Researcher: Which surface of the target does this binder cover?

Modeller: A helix and the neighbouring strands and loops of a DNA-binding MarR family transcriptional regulator from Actinomycetes. The helix offers alanines and a phenylalanine, while the strands mix arginines with acidic residues. All the structures and binding changes here are predicted, not measured.

Researcher: The target sequence is: MGNDELTERERAAWQISIRMLEALRSRLEQQLQADSGLSLADYSVLSVLSEAPGGRLRLYELCREVRWEKSRLHHQLTRMAKRDLVDRERRGSRGIEAAITAHGFAVIREAAPGHAGAVRQLFVNPVSPADLEQFAETANSILRNLDTGQ

The starting 74-residue minibinder is: SKRREERIKFLREMLKYLHKQMKLDAKELKELEKKAEQGDKGVKKDRKFVRKRLRKNAKFFKRIKKELEKALAQ

How do they meet?

Modeller: The binder's first helix lays Phe10, Met14 and Tyr17 against the target helix, then pairs Asp25 and Glu28 with arginines on the strands. Its second helix runs over the strands and reaches target Ala102 through Phe60.

Researcher: Is the M14F mutant a stronger binder?

Modeller: No, it's predicted to be weaker. Binder Met14 rests against target Phe105 and Ala106. With phenylalanine there, the binder can't be placed reliably, so crowding by the rigid ring is only a possible explanation. Methionine stays.

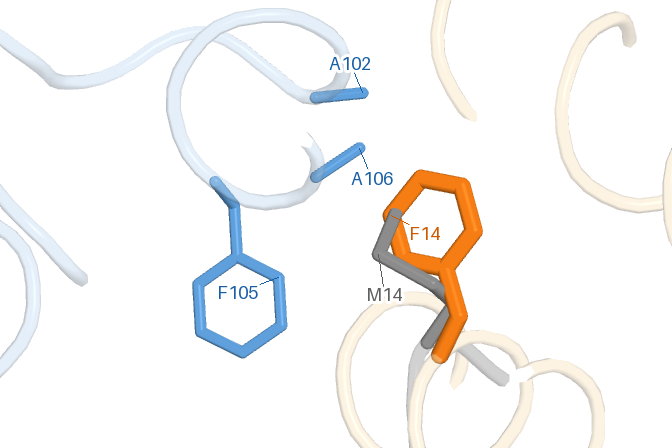
M14F beside target Ala102, Phe105 and Ala106, with the old side chain gray, the new one orange and target residues blue. The close-ups each come from a single predicted structure, whose polar contacts are dashed; the text follows the consensus of the predictions, so the two can differ.

Researcher: Would Y17F be a step backward?

Modeller: No, a large predicted step forward. Binder Tyr17 touches only target Phe105, whereas phenylalanine also reaches Ile100, Thr101 and Ala102. Without its polar hydroxyl, the ring probably settles further into this largely nonpolar patch. Binder Met14 also gains target Ala102, and binder Gln21 now hydrogen-bonds to target Arg56 and the Gly54 backbone. This mutant becomes the working design.

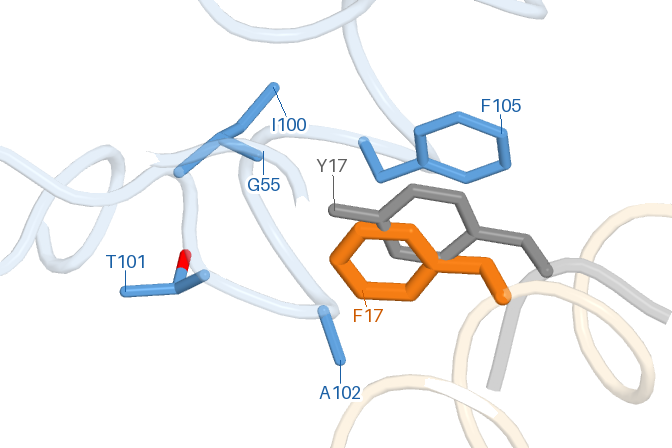
Y17F with target Ile100, Thr101, Ala102 and Phe105.

Researcher: In which direction does E28L+F49A push binding?

Modeller: Sharply downward, as modelled. Binder Glu28 loses its salt bridges to target Arg91 and Arg94, leaving leucine simply leaning on Arg91. On the second helix, Phe49 covers target Asp87 and Glu89, while alanine makes no lasting contact. Either loss could be responsible, and neither mutation is kept.

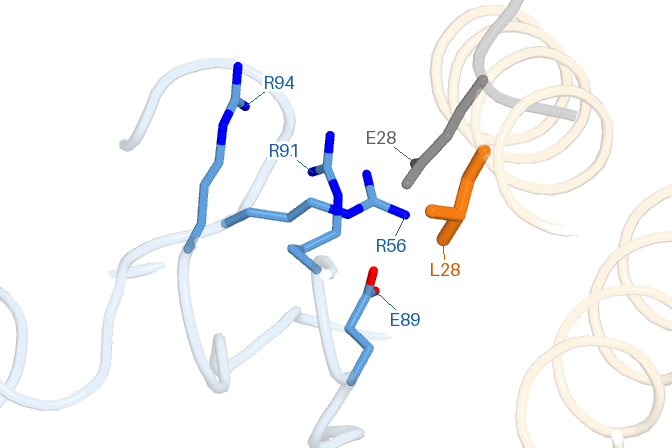
E28L with target Arg56, Glu89, Arg91 and Arg94.

Researcher: What does F17P do to affinity?

Modeller: It greatly lowers predicted affinity, and no dependable bound structure emerges. Proline removes the ring that lies against target Ile100 through Phe105 and, lacking a backbone amide hydrogen, may also disrupt the first helix. Phe17 stays.

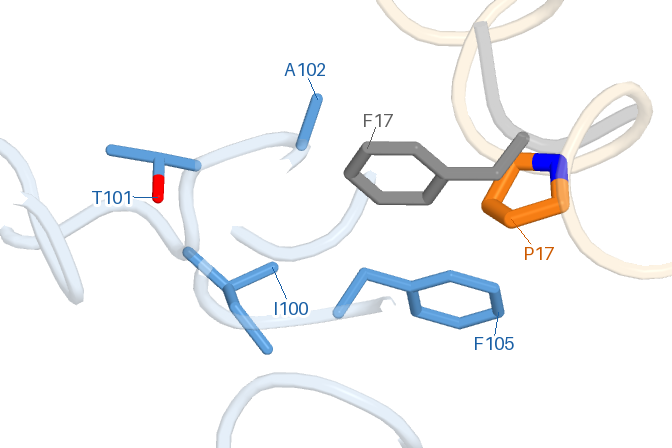
F17P laid onto the earlier design's pose, with target Ile100, Thr101, Ala102 and Phe105.

Researcher: Suppose K45R were introduced. What would happen to binding?

Modeller: Little change is expected. Lys45, on the binder's second helix, has no stable partner, and arginine forms a salt bridge to target Glu89. That pairing may barely repay the cost of displacing water. It isn't carried forward.

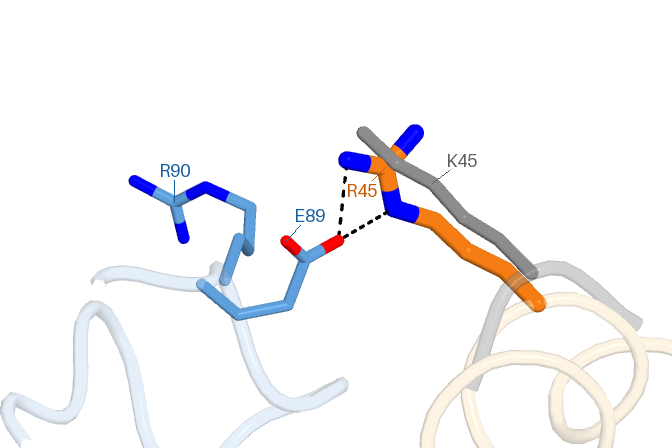
K45R with target Glu89 and Arg90.

Researcher: Is Q21R+F60Y a stronger binder?

Modeller: No, it's predicted to be much weaker. Binder Arg21 keeps glutamine's hydrogen bond to the target Gly54 backbone and adds one to Ile100, but replaces the bond to target Arg56 with a close like charge. Tyr60 contacts target Ala102 as Phe60 does, while binder Phe17 loses target Thr101 and Ala102. Repulsion or the added hydroxyl could be at fault; both mutations are dropped.

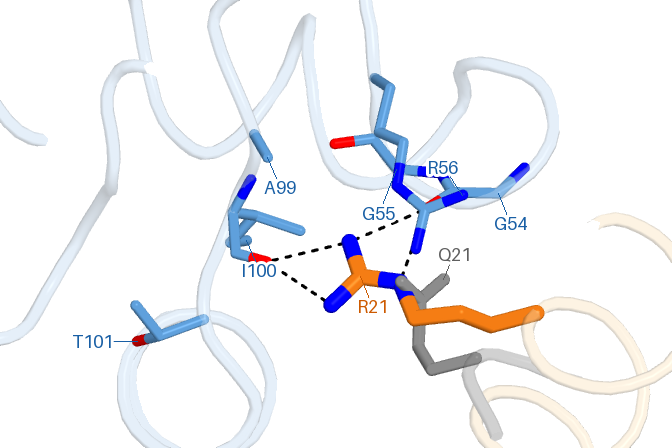
Q21R with target Gly54, Arg56 and Ile100.

Researcher: Would M14V+L24Q set the binder back?

Modeller: Yes, computed binding worsens greatly. Binder Met14 spans target Ala102, Phe105 and Ala106, but the shorter valine reaches only Ala106. Further along that helix, Gln24 lies against target Arg56 as leucine does. Lost packing at position 14 is a plausible cause, though the pair doesn't isolate it. Neither is retained.

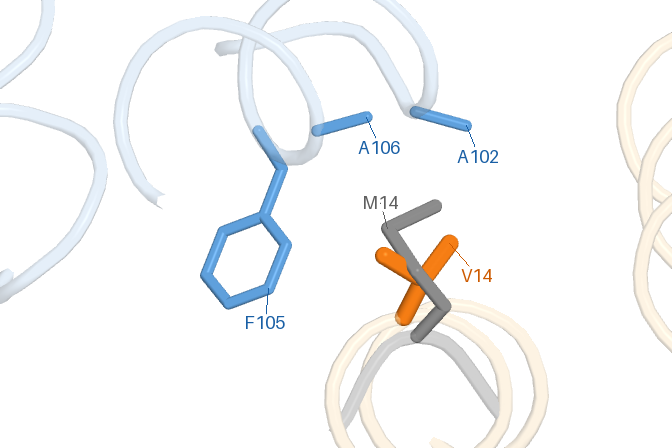
M14V with target Ala102, Phe105 and Ala106.

Researcher: Which way does Q21A move binding?

Modeller: Nowhere; predicted binding stays put. Alanine gives up binder Gln21's hydrogen bonds to target Gly54 and Arg56. They may be worth little, or a new salt bridge from binder Arg53 to target Glu97 may compensate. The working design keeps glutamine.

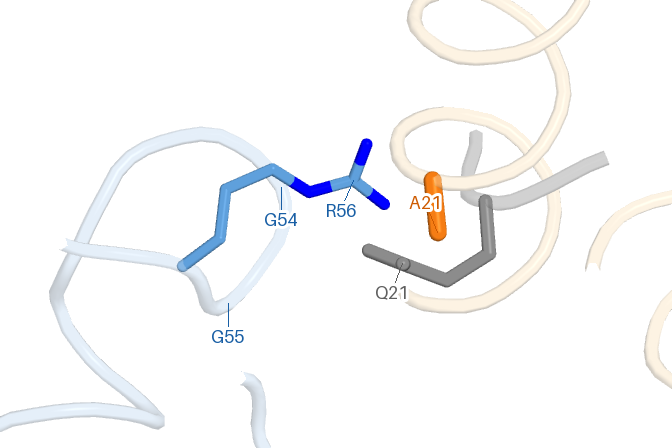
Q21A with target Gly54, Gly55 and Arg56.

Researcher: How does M14K+R53Y affect affinity?

Modeller: Modelled affinity falls steeply. Lysine puts a charge where binder Met14 meets the nonpolar patch, and tyrosine replaces the second helix's Arg53, near target Arg56 and Arg91. The mutant's placement is too uncertain for contacts to explain the drop. Both are discarded.

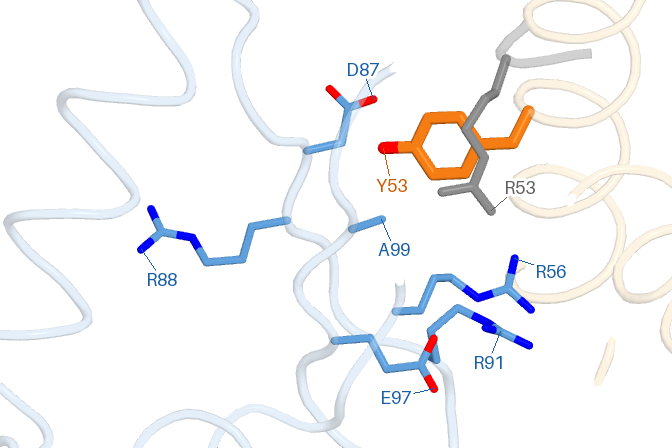
R53Y with target Arg56, Asp87, Arg91 and Glu97.

Researcher: If D46E+F60I were introduced, what would happen?

Modeller: Binding is expected to improve. Glu46, on the second helix, keeps aspartate's packing and salt bridge with target Arg91 and, being one carbon longer, also hydrogen-bonds to the target Gly92 backbone. Ile60 takes over Phe60's contact with target Ala102. The extra bond may help, but so may isoleucine's fit. Both join Y17F in the working design.

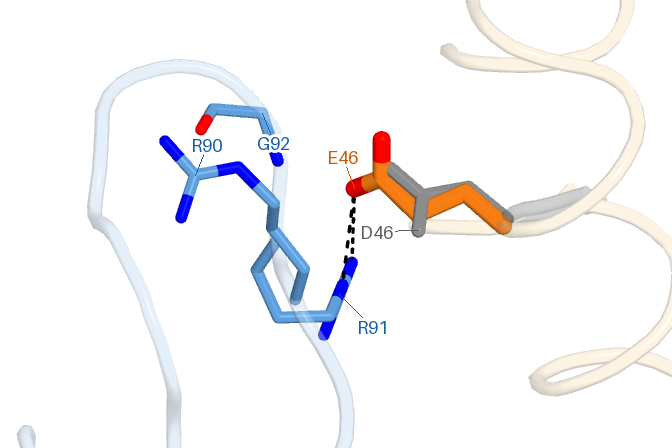
D46E with target Arg90, Arg91 and Gly92.

Researcher: Does the D25G+R53M mutant bind more strongly?

Modeller: No, far more weakly, by prediction. Glycine removes binder Asp25's salt bridge to target Arg56 and may loosen the first helix. Methionine takes binder Arg53's charge away from target Arg56 and Arg91, but only grazes Asp87. Binder Gln21 also loses its bond to target Arg56. The working design stands.

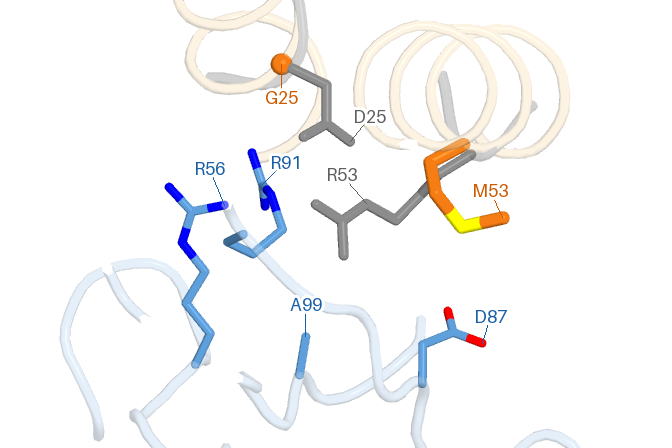
R53M and D25G with target Arg56, Asp87 and Arg91.

Researcher: Would E6K be a step backward?

Modeller: No, the prediction is more like standing still. Neither glutamate nor lysine at this early position on the first helix makes lasting contact with the target, which probably explains why reversing the charge is tolerated. Glu6 stays.

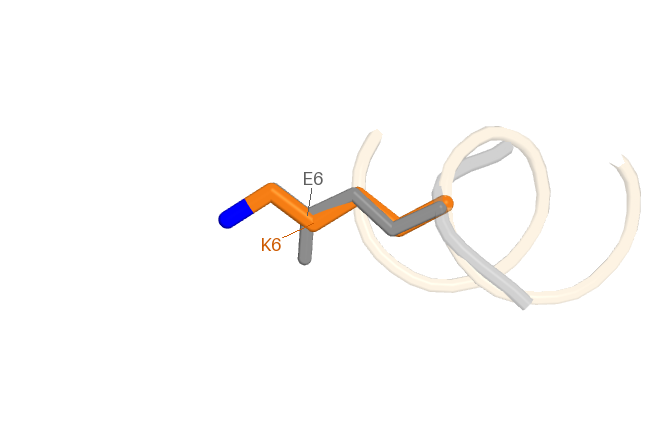
E6K, with no target residue close enough to be drawn.

Researcher: In which direction does F17V+F49G push binding?

Modeller: Far downward in the prediction, with no trustworthy bound arrangement. The binder loses Phe17's ring from the patch around target Phe105, and Phe49's from target Asp87 and Glu89. Both helices presumably lose packing, though their shares are unknown. The rings are retained.

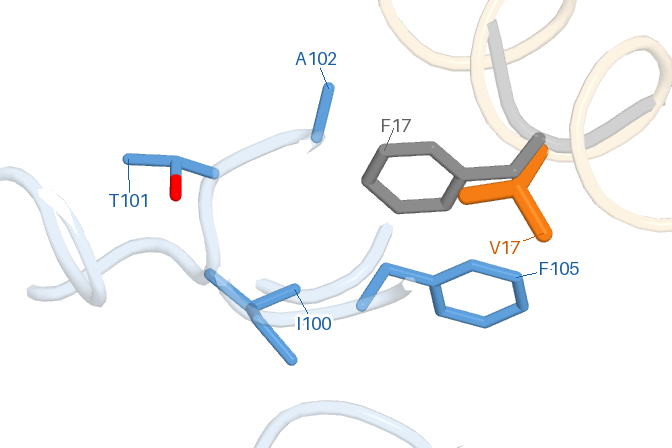
F17V laid onto the earlier design's pose, with target Ile100, Thr101, Ala102 and Phe105.

Researcher: What does K20E do to affinity?

Modeller: Nothing meaningful; computed affinity holds steady. Lysine and glutamate alike only brush target Gly54 from the first helix, so charge seems unimportant here. Lys20 remains.

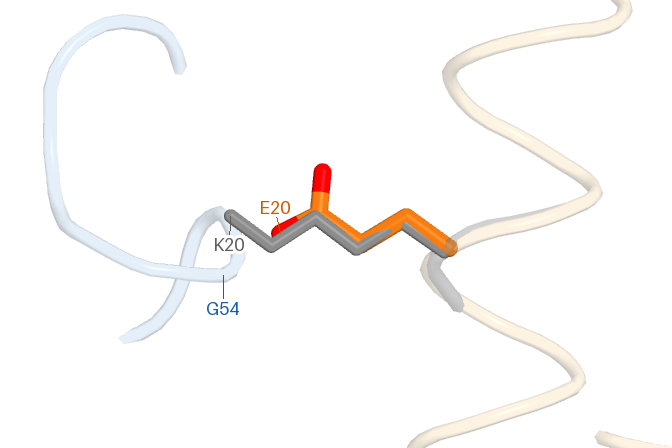
K20E with target Gly54.

Researcher: Suppose the binder carried F49V+R53E. What then?

Modeller: Binding is expected to weaken greatly. Val49 keeps phenylalanine's contact with target Glu89 but loses Asp87. Binder Arg53 sits near target arginines, so glutamate might seem suitable, yet it lands beside those same two acids, exchanging one like-charge encounter for another. Binder Glu46 also loses its salt bridge to target Arg91. New bridges elsewhere apparently can't compensate, and neither mutation is kept.

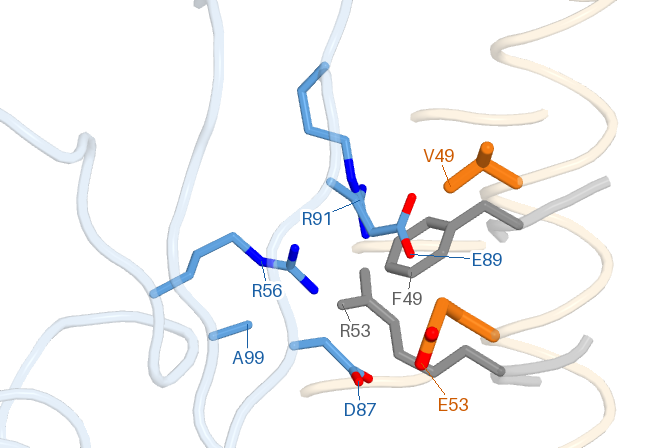
R53E and F49V with target Arg56, Asp87, Glu89 and Arg91.

Researcher: Is E13D+Q21A a stronger binder?

Modeller: No, it's predicted to bind about as well. Glu13, on the first helix, skims target Phe105 and Arg109, whereas aspartate forms a salt bridge with Arg109. Binder Lys9 now lies near that arginine too, perhaps offsetting the gain, and Ala21 again gives up glutamine's hydrogen bonds. The working design is unchanged.

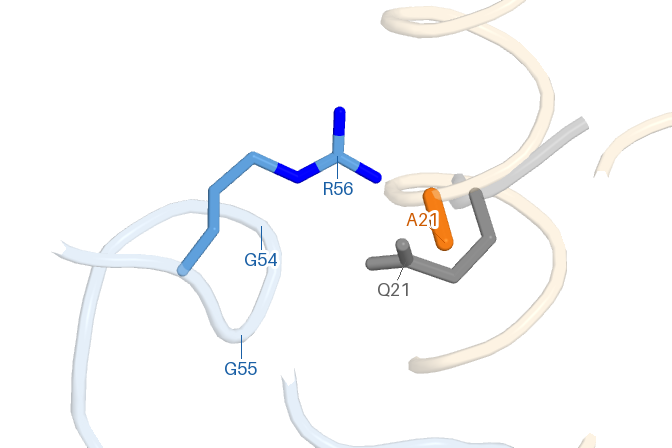
Q21A with target Gly54, Gly55 and Arg56.

Researcher: Would E28D+V50L set binding back?

Modeller: No, it's a predicted step forward. Binder Glu28 pairs only with target Arg91 in the working design, while the shorter aspartate engages Arg56, Arg91 and Arg94. On the second helix, Leu50 presses against target Arg91, which valine scarcely reaches. Binder Gln21 trades its bond to target Arg56 for one to the Ile100 backbone. Charge pairing and packing may both contribute, and both mutations are kept.

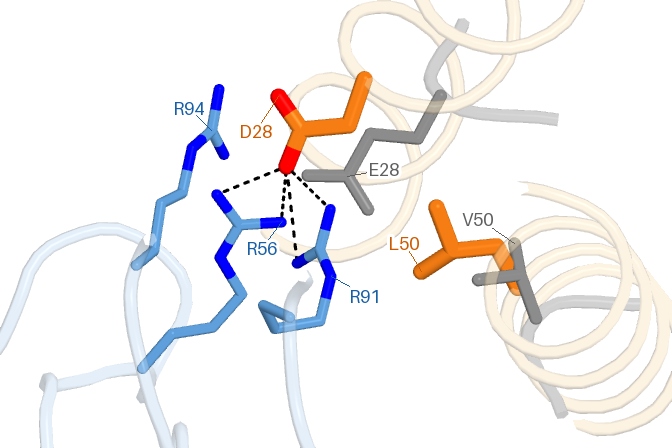
E28D and V50L with target Arg56, Arg91 and Arg94.

Researcher: Which design comes out best overall?

Modeller: The one carrying Y17F+E28D+D46E+V50L+F60I. It is predicted to bind far better than the start, and its interface is modelled with confidence. Its sequence is: SKRREERIKFLREMLKFLHKQMKLDAKDLKELEKKAEQGDKGVKKERKFLRKRLRKNAKIFKRIKKELEKALAQ

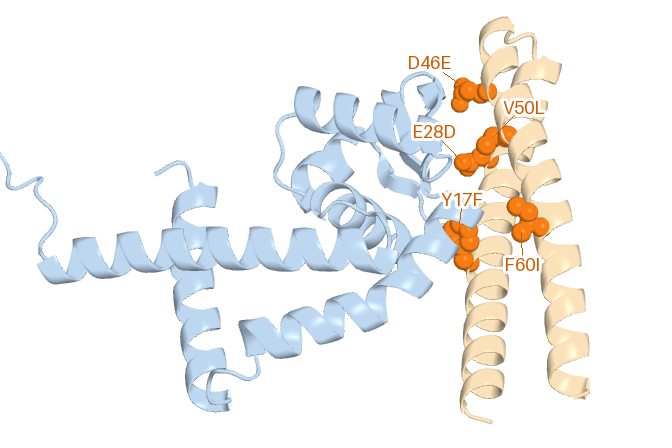
The whole final complex, with the target pale blue, the binder pale orange and side chains that differ from the start as orange spheres.

Researcher: So what does this target want from a binder?

Modeller: Around target Ala102 and Phe105, the predictions favor nonpolar side chains of particular shapes: phenylalanine at binder position 17, the clearest single gain, and flexible methionine at 14, flanked by Phe10 and Ile60. Toward target Arg56, Arg91 and Arg94, they favor the binder acids Asp25, Asp28 and Glu46, with Phe49 and Leu50 covering the strands. Arg53 appears to suit its mixed surroundings, finally pairing with target Asp87 and Glu97. The preferences over the strands, and for Ile60, rest on paired mutations and are less certain individually.

The predictions disfavor tyrosine or proline at binder position 17 and phenylalanine at 14. With the same caution about pairs, they argue against shrinking positions 14, 17 or 49, charging 14, removing those acids, or placing arginine at 21 or glutamate at 53. Positions 6, 13, 20 and 45 tolerate the mutations tried, as 21 tolerates alanine, so an extra salt bridge or hydrogen bond doesn't by itself promise stronger predicted binding.